Designing a minibinder against a phage tail assembly chaperone

A methionine lay at the center of the modelled binding site on the phage XkdN-like tail assembly chaperone (TAC) from Clostridium, in a hydrophobic patch bordered by charged residues. Every structure and binding outcome here came from computational prediction, and none was measured.

Target sequence: MARVYDIISRLENGNQKPVIKLDAEHEFKINNSKAAAFKIMALADDENVKEDERLEKIIKVGLGEEAFKYIESLKLSMPNYTLVINTIMAAIGDVELEEIEKEAKKERKNPRK

Starting binder, 73 residues: NDEEEEREDLERFLKVMIRYLERIFDENLDNPEALFRLLVIATIQMVRARYFGLDEAGDRFDRLRRRIKERMQ

Computed backbone of the complex, before any changes:
């Protein structure tokens, strides 16, 4: 077996906040704590939050106010906005984006009616 | 037009994701950490789907979210 496992690096990586790099000048930490996850779940059930505001608040919890303002300034297309959301989701939910994207591409090739 | 195509592409992607998450839920009924992660994911996707006007997908994520919460209790 040629693999070397670095347990110390994996422990540190598990406690470090991941980052989203939007461009060369803008890199933001993603808040993947359990506290952030609880806040996000509470936003979904908060009757005082309008439906069209929930997603923006999730981005603010996950990336912070500065990152949100920058993202809004980019006027992203739906696909690129989706990429931002998927990145937050992957960081908080510990999900492999590549696996989900692979399944989605298979569905486009062989769509169900 | 481009906006309509993007919405249809997103909807197809979300349908694949819903089925994938439902499978993972069924495979992890006794795994509290996996259920918690699935709950976070389903919540985010429900909100995203509804933000883009994909209410059917949003409702399906909401039903999955509620099923996960029931299992965790």
């Amino acid at each position: 077996m040629a693999r070397v496992y670095d347990i110390i690096s994996r422990l540190e990586n598990g406690n470090q906040k991941p980052v989203i790099k939007l461009d060369a000048e803008h890199e933001f930490k993603i808040n993947n704590s359990k506290a952030a996850a609880f806040k996000i779940m509470a936003l979904a059930d908060d009757e005082n939050v309008k439906e069209d505001e929930r997603l923006e608040k999730i981005i603010k919890v996950g990336l912070g106010e500065e990152a949100f303002k920058y993202i809004e300034s980019l006027k992203l297309s739906m696909p690129n906005y989706t990429l931002v959301i998927n990145t937050i989701m992957a960081a908080i939910g510990d999900v492999e984006l590549e696996e989900i994207e692979k399944e989605a591409k298979k569905e486009r090739k062989n769509p169900r009616k | 037009n481009d906006e309509e195509e993007e919405r249809e592409d997103l909807e197809r992607f979300l349908k694949v994701m819903i089925r994938y998450l439902e499978r993972i839920f069924d495979e992890n009924l006794d795994n509290p950490e996996a259920l918690f992660r699935l709950l976070v994911i389903a919540t985010i996707q429900m909100v995203r789907a509804r933000y883009f006007g994909l209410d059917e997908a949003g409702d399906r994520f909401d039903r999955l979210r509620r099923r996960i919460k029931e299992r965790m209790q």

That methionine, target M89, met both helix 1 and helix 2 of the binder, while helix 3 reached target D45. Each candidate added mutations to the current lead, initially the starting binder, and was compared with it.

The first candidate combined M17V, R23K and R60K. Binder M17, in helix 1, had rested against target M89 and I100, while neither arginine had a stable contact. Predicted affinity rose, making this the current lead. V17 only grazed target I100 and the lysines stayed unengaged, so the contacts did not explain the gain.

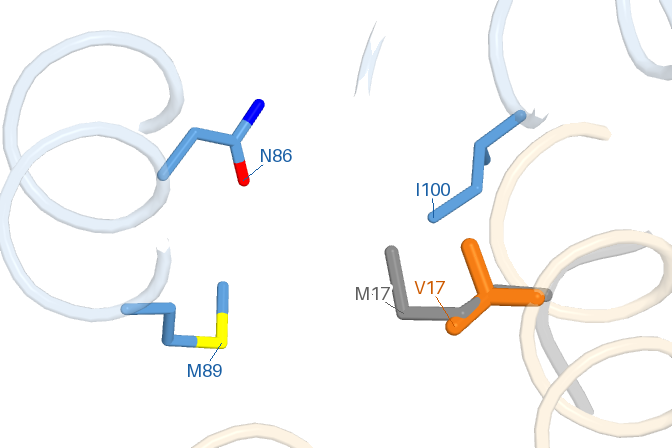
M17V near target M89 and I100, with the old side chain gray, the new one orange and target residues blue. These views use one predicted model apiece and draw its polar contacts as dashes; the text follows the consensus of the predictions, so the two can differ.

Next came R37K, T43V and V47F, all in helix 2. R37 had touched target G93, T43 target M41, and V47 a pocket of target A44, R54, L55 and I58. Predicted affinity fell sharply. Both V43 and F47 reached target M89, K37 moved to target V95, and the binder shifted, losing helix 1 contacts with target M78 and P79. The combination may have crowded the center.

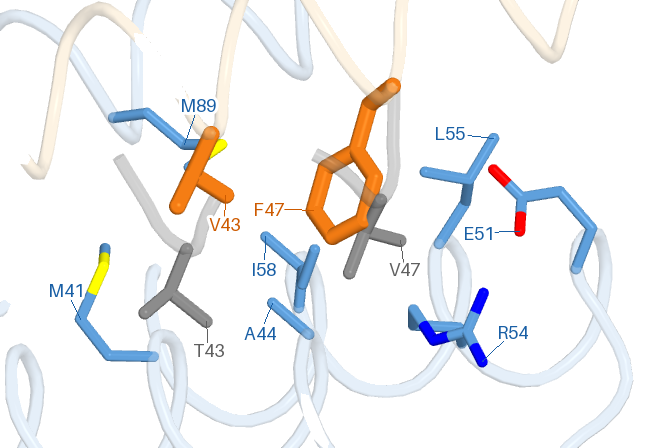
V47F and T43V with target M41, A44, R54, I58 and M89.

Another candidate carried E3D, F36L and R37A. Binder E3 had brushed target M78, F36 had covered target A37, F38 and M41, and R37 had met target G93. The modelled interaction got much weaker. D3 and A37 kept the old contacts, but L36 retained only target M41, suggesting that leucine could not cover the ring's patch.

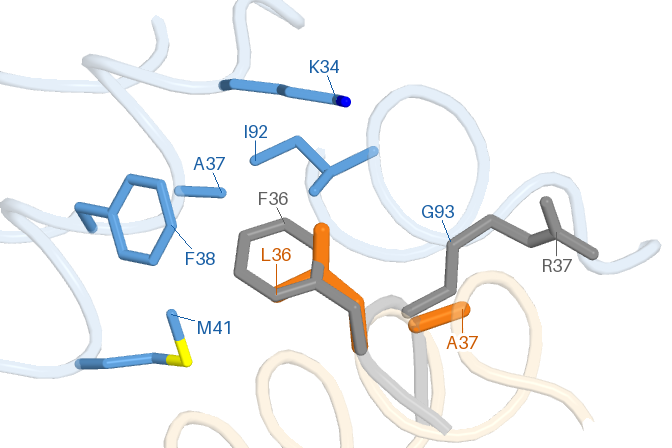
F36L and R37A beside target A37, F38, M41 and G93.

E8K was then paired with T43V. Binder E8 had no lasting partner, and T43 lay against target M41. The pair was computed to be unfavorable. K8 stayed free, while V43 added target I40 and A44, and binder R7 lost target M78. Extra hydrophobic contact was evidently no guarantee of a better score.

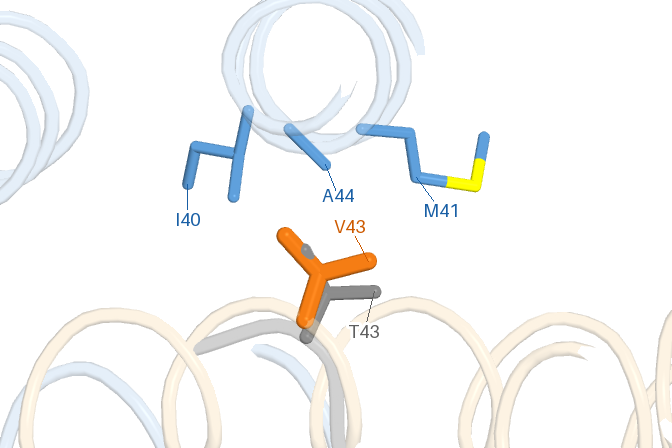
T43V next to target I40, M41 and A44.

Y20N, T43W and Y51V followed. Y20 had leaned on target E99 and I100, T43 on target M41, and Y51 on target D52, L55 and Y81. Predicted affinity was far lower, and the binder could not be placed reliably. Losing both tyrosine rings or forcing tryptophan into a threonine's space could have been responsible.

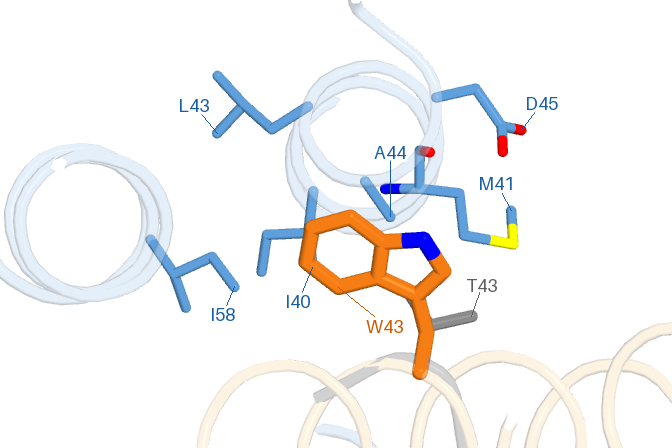
T43W, laid onto the earlier design's pose, among target I40, M41, A44 and I58.

F36S, I44L and F52L altered helix 2 along its length. F36 had covered the patch around target F38, I44 had met target I40 and M89, and F52 target M78 and Y81. The set was predicted to be strongly deleterious, again leaving the binding mode uncertain. Removing rings at both ends while reshaping the center probably cost too much packing.

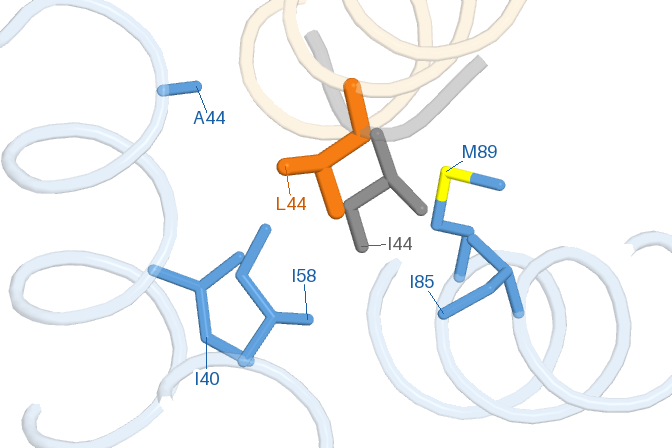
I44L among target I40, I58 and M89.

With E3I, Y20H and K69L, the changes fell on a faint contact with target M78, a ring against target E99 and I100, and helix 3's salt bridge to target D45, respectively. Predicted affinity fell. H20 touched target I100 and E103, whereas I3 and L69 found no partner. The lost charge pair was one plausible cause.

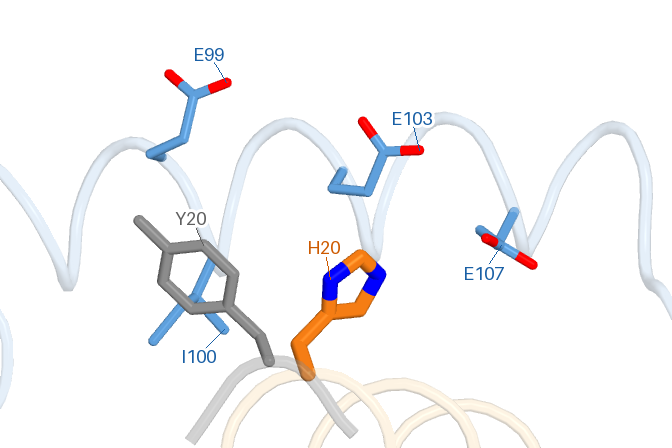
Y20H near target E99, I100 and E103.

R37K returned alongside R48S. R37 had sat against target G93, and R48 had lain on target I85 and hydrogen-bonded to target N86. The modelled interaction got stronger, and this became the current lead. K37 formed a salt bridge with target D94. S48 barely reached target L55 and I85, but binder Q45 took over the bond to target N86 and binder I41 regained target M89. Either the new charge pair or relief from a bulky arginine may have helped.

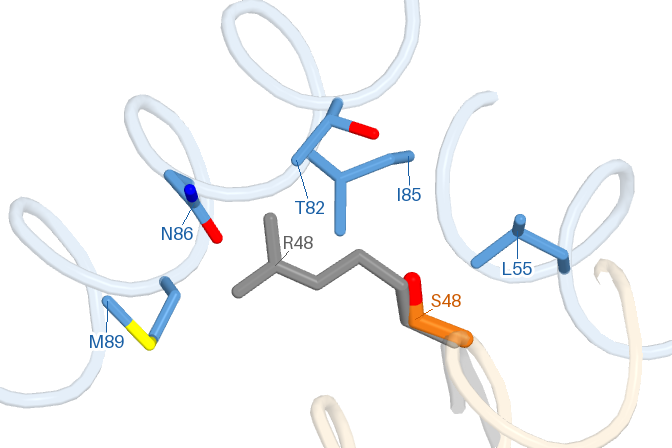
R48S with target L55, I85 and N86.

E6F and V47F introduced aromatic rings where E6 had touched target M78 and P79 and V47 had occupied the pocket by target I58. The pair was predicted to be neutral, so the current lead stayed. F6 kept the same partners, and F47 exchanged target L55 for L43. Binder Q45 lost its hydrogen bond and F52 lost target Y81, perhaps cancelling any gains.

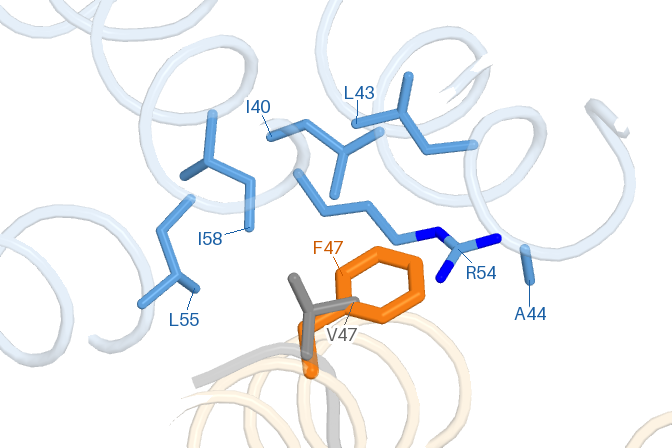
V47F among target L43, A44, R54, L55 and I58.

F13L and F52R replaced rings lying on target I100 and A104, and on target M78 and Y81, respectively. Predicted affinity dropped steeply. L13 kept only target A104, while R52 touched target M78 and hydrogen-bonded to target T82. A polar bond apparently could not repay the lost aromatic packing.

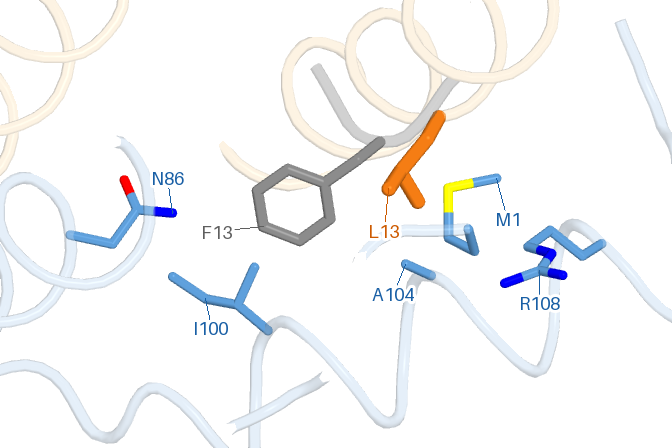
F13L near target I100 and A104.

The next candidate joined R12A, Q45M and V47F. Binder R12 had been close to the like-charged target R112, Q45 had touched target M89 and bonded to N86, and V47 sat in its pocket. Predicted affinity was higher, giving a new current lead. A12 nestled against target E107 and R108, M45 lay on target M89, and F47 again reached target L43. Less repulsion and a more hydrophobic center were likely contributors, though the ring's earlier showings gave no grounds to credit it alone.

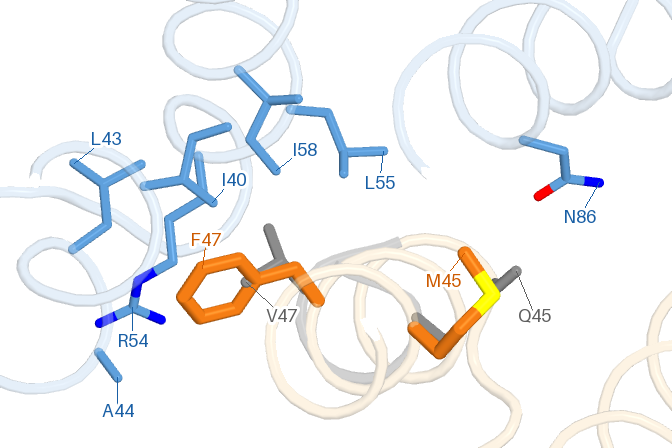
V47F and Q45M with target L43, A44, R54, I58 and N86.

R19E and M45V came next. Binder R19 had formed a salt bridge with target E107, despite lying against target R112, and M45 had contacted target M89. The pair was computed to be highly unfavorable. E19 had no stable partner, V45 hardly reached target M89, and binder E8 and D9 lost their bridges to target R108. Charge reversal and shorter reach both offered explanations.

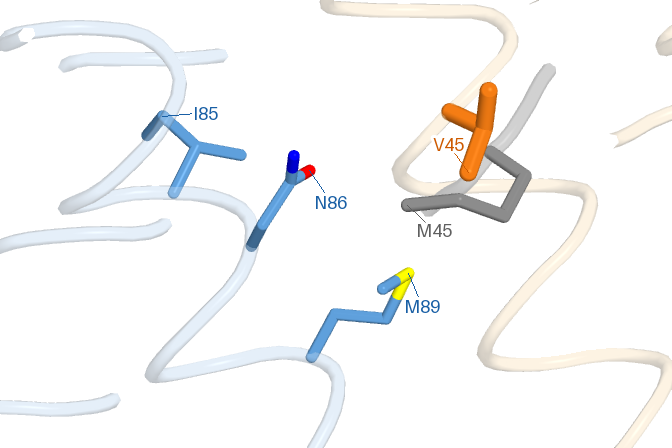
M45V beside target I85, N86 and M89.

E5N and L10E changed helix 1, where E5 had paired with target R108 and L10 had rested on target M78 and T82. The modelled interaction weakened greatly. N5 lost the salt bridge and E10 only skimmed target T82, probably because a carboxylate suited that largely nonpolar surface poorly.

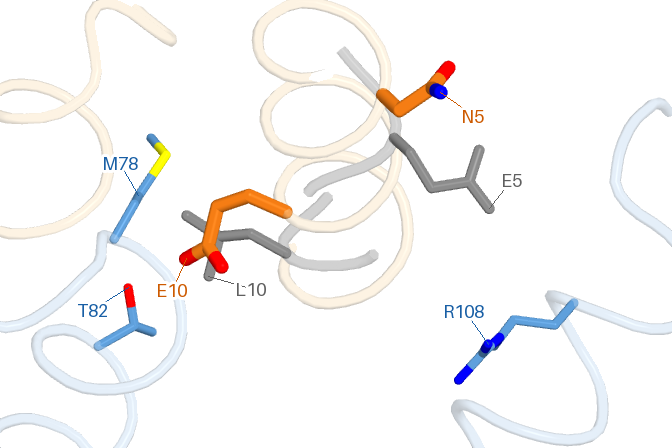
L10E and E5N with target M78, T82 and R108.

V16H, M45I and F47S were tried together. V16 had fitted against target I100, E103 and A104, M45 against target M89, and F47 into the pocket. Predicted affinity was much lower. H16 lost target I100 and lay toward E107 and R108, I45 kept target M89, and S47 held only target R54. Emptying the pocket was a likely cost.

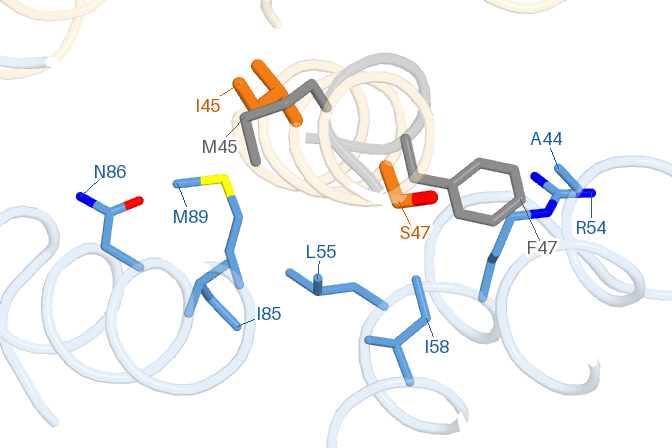
F47S and M45I with target A44, R54, I58 and M89.

E6F and E8K then reappeared together. E6 had touched target M78 and P79, and E8 now had a salt bridge to target R108. The pair was predicted to be beneficial and became the current lead. F6 extended to target T82, while K8 lay against target R108 without the bridge. Better hydrophobic cover may have outweighed that loss, but neither mutation had helped in its earlier pairing, so context seemed to matter.

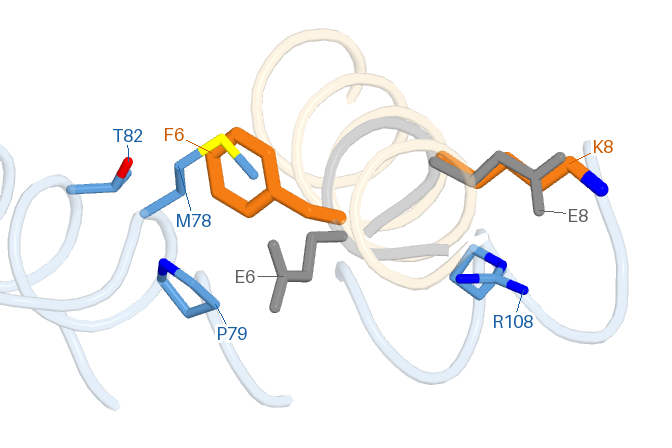
E6F and E8K beside target M78, P79, T82 and R108.

I44V, R50A and F52I shrank helix 2 side chains. I44 had contacted target I40, I58 and M89, R50 had grazed target E51, and F52 had met target M78. Predicted affinity plunged, and no dependable binding mode emerged. Reduced packing at positions 44 and 52 was a plausible reason.

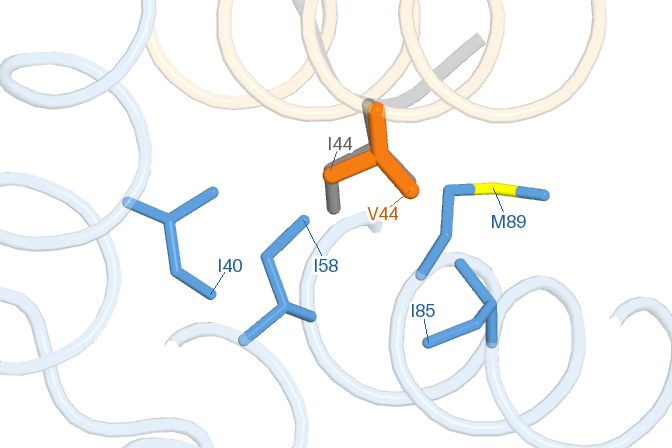
I44V among target I40, I58 and M89.

The best design overall was the lead that gained E6F and E8K, carrying forward R12A, M17V, R23K, R37K, Q45M, V47F, R48S and R60K. Its interface was confidently modelled, and its predicted affinity was far higher than the starting binder's.

Final binder: NDEEEFRKDLEAFLKVVIRYLEKIFDENLDNPEALFKLLVIATIMMFSARYFGLDEAGDKFDRLRRRIKERMQ

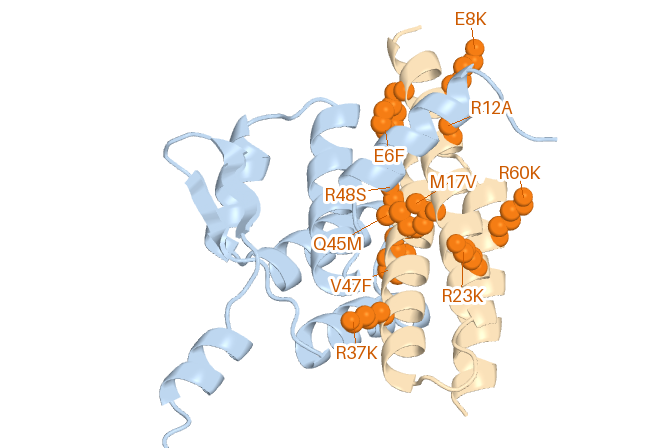
The final complex, with the target pale blue, the binder pale orange and side chains differing from the start as orange spheres.

For this target, the predictions favored a hydrophobic center, with binder I41, I44 and M45 around target M89. Aromatic side chains surrounded it: binder F13 by target I100, F36 by target F38, F6 and F52 by target M78, and F47 in the pocket by target I58, although F6 and F47 appeared in gains only in some combinations. At the rim, the predictions favored acidic binder E5 and D9 facing target R108, basic R19 and K37 facing target E107 and D94, and small residues at binder positions 12 and 48. They disfavored combinations that removed the rings at 13, 36 or 52, altered T43 or I44, shortened M45, or put a negative charge at 10 or 19. Because mutations always came in groups, each preference remained an inference.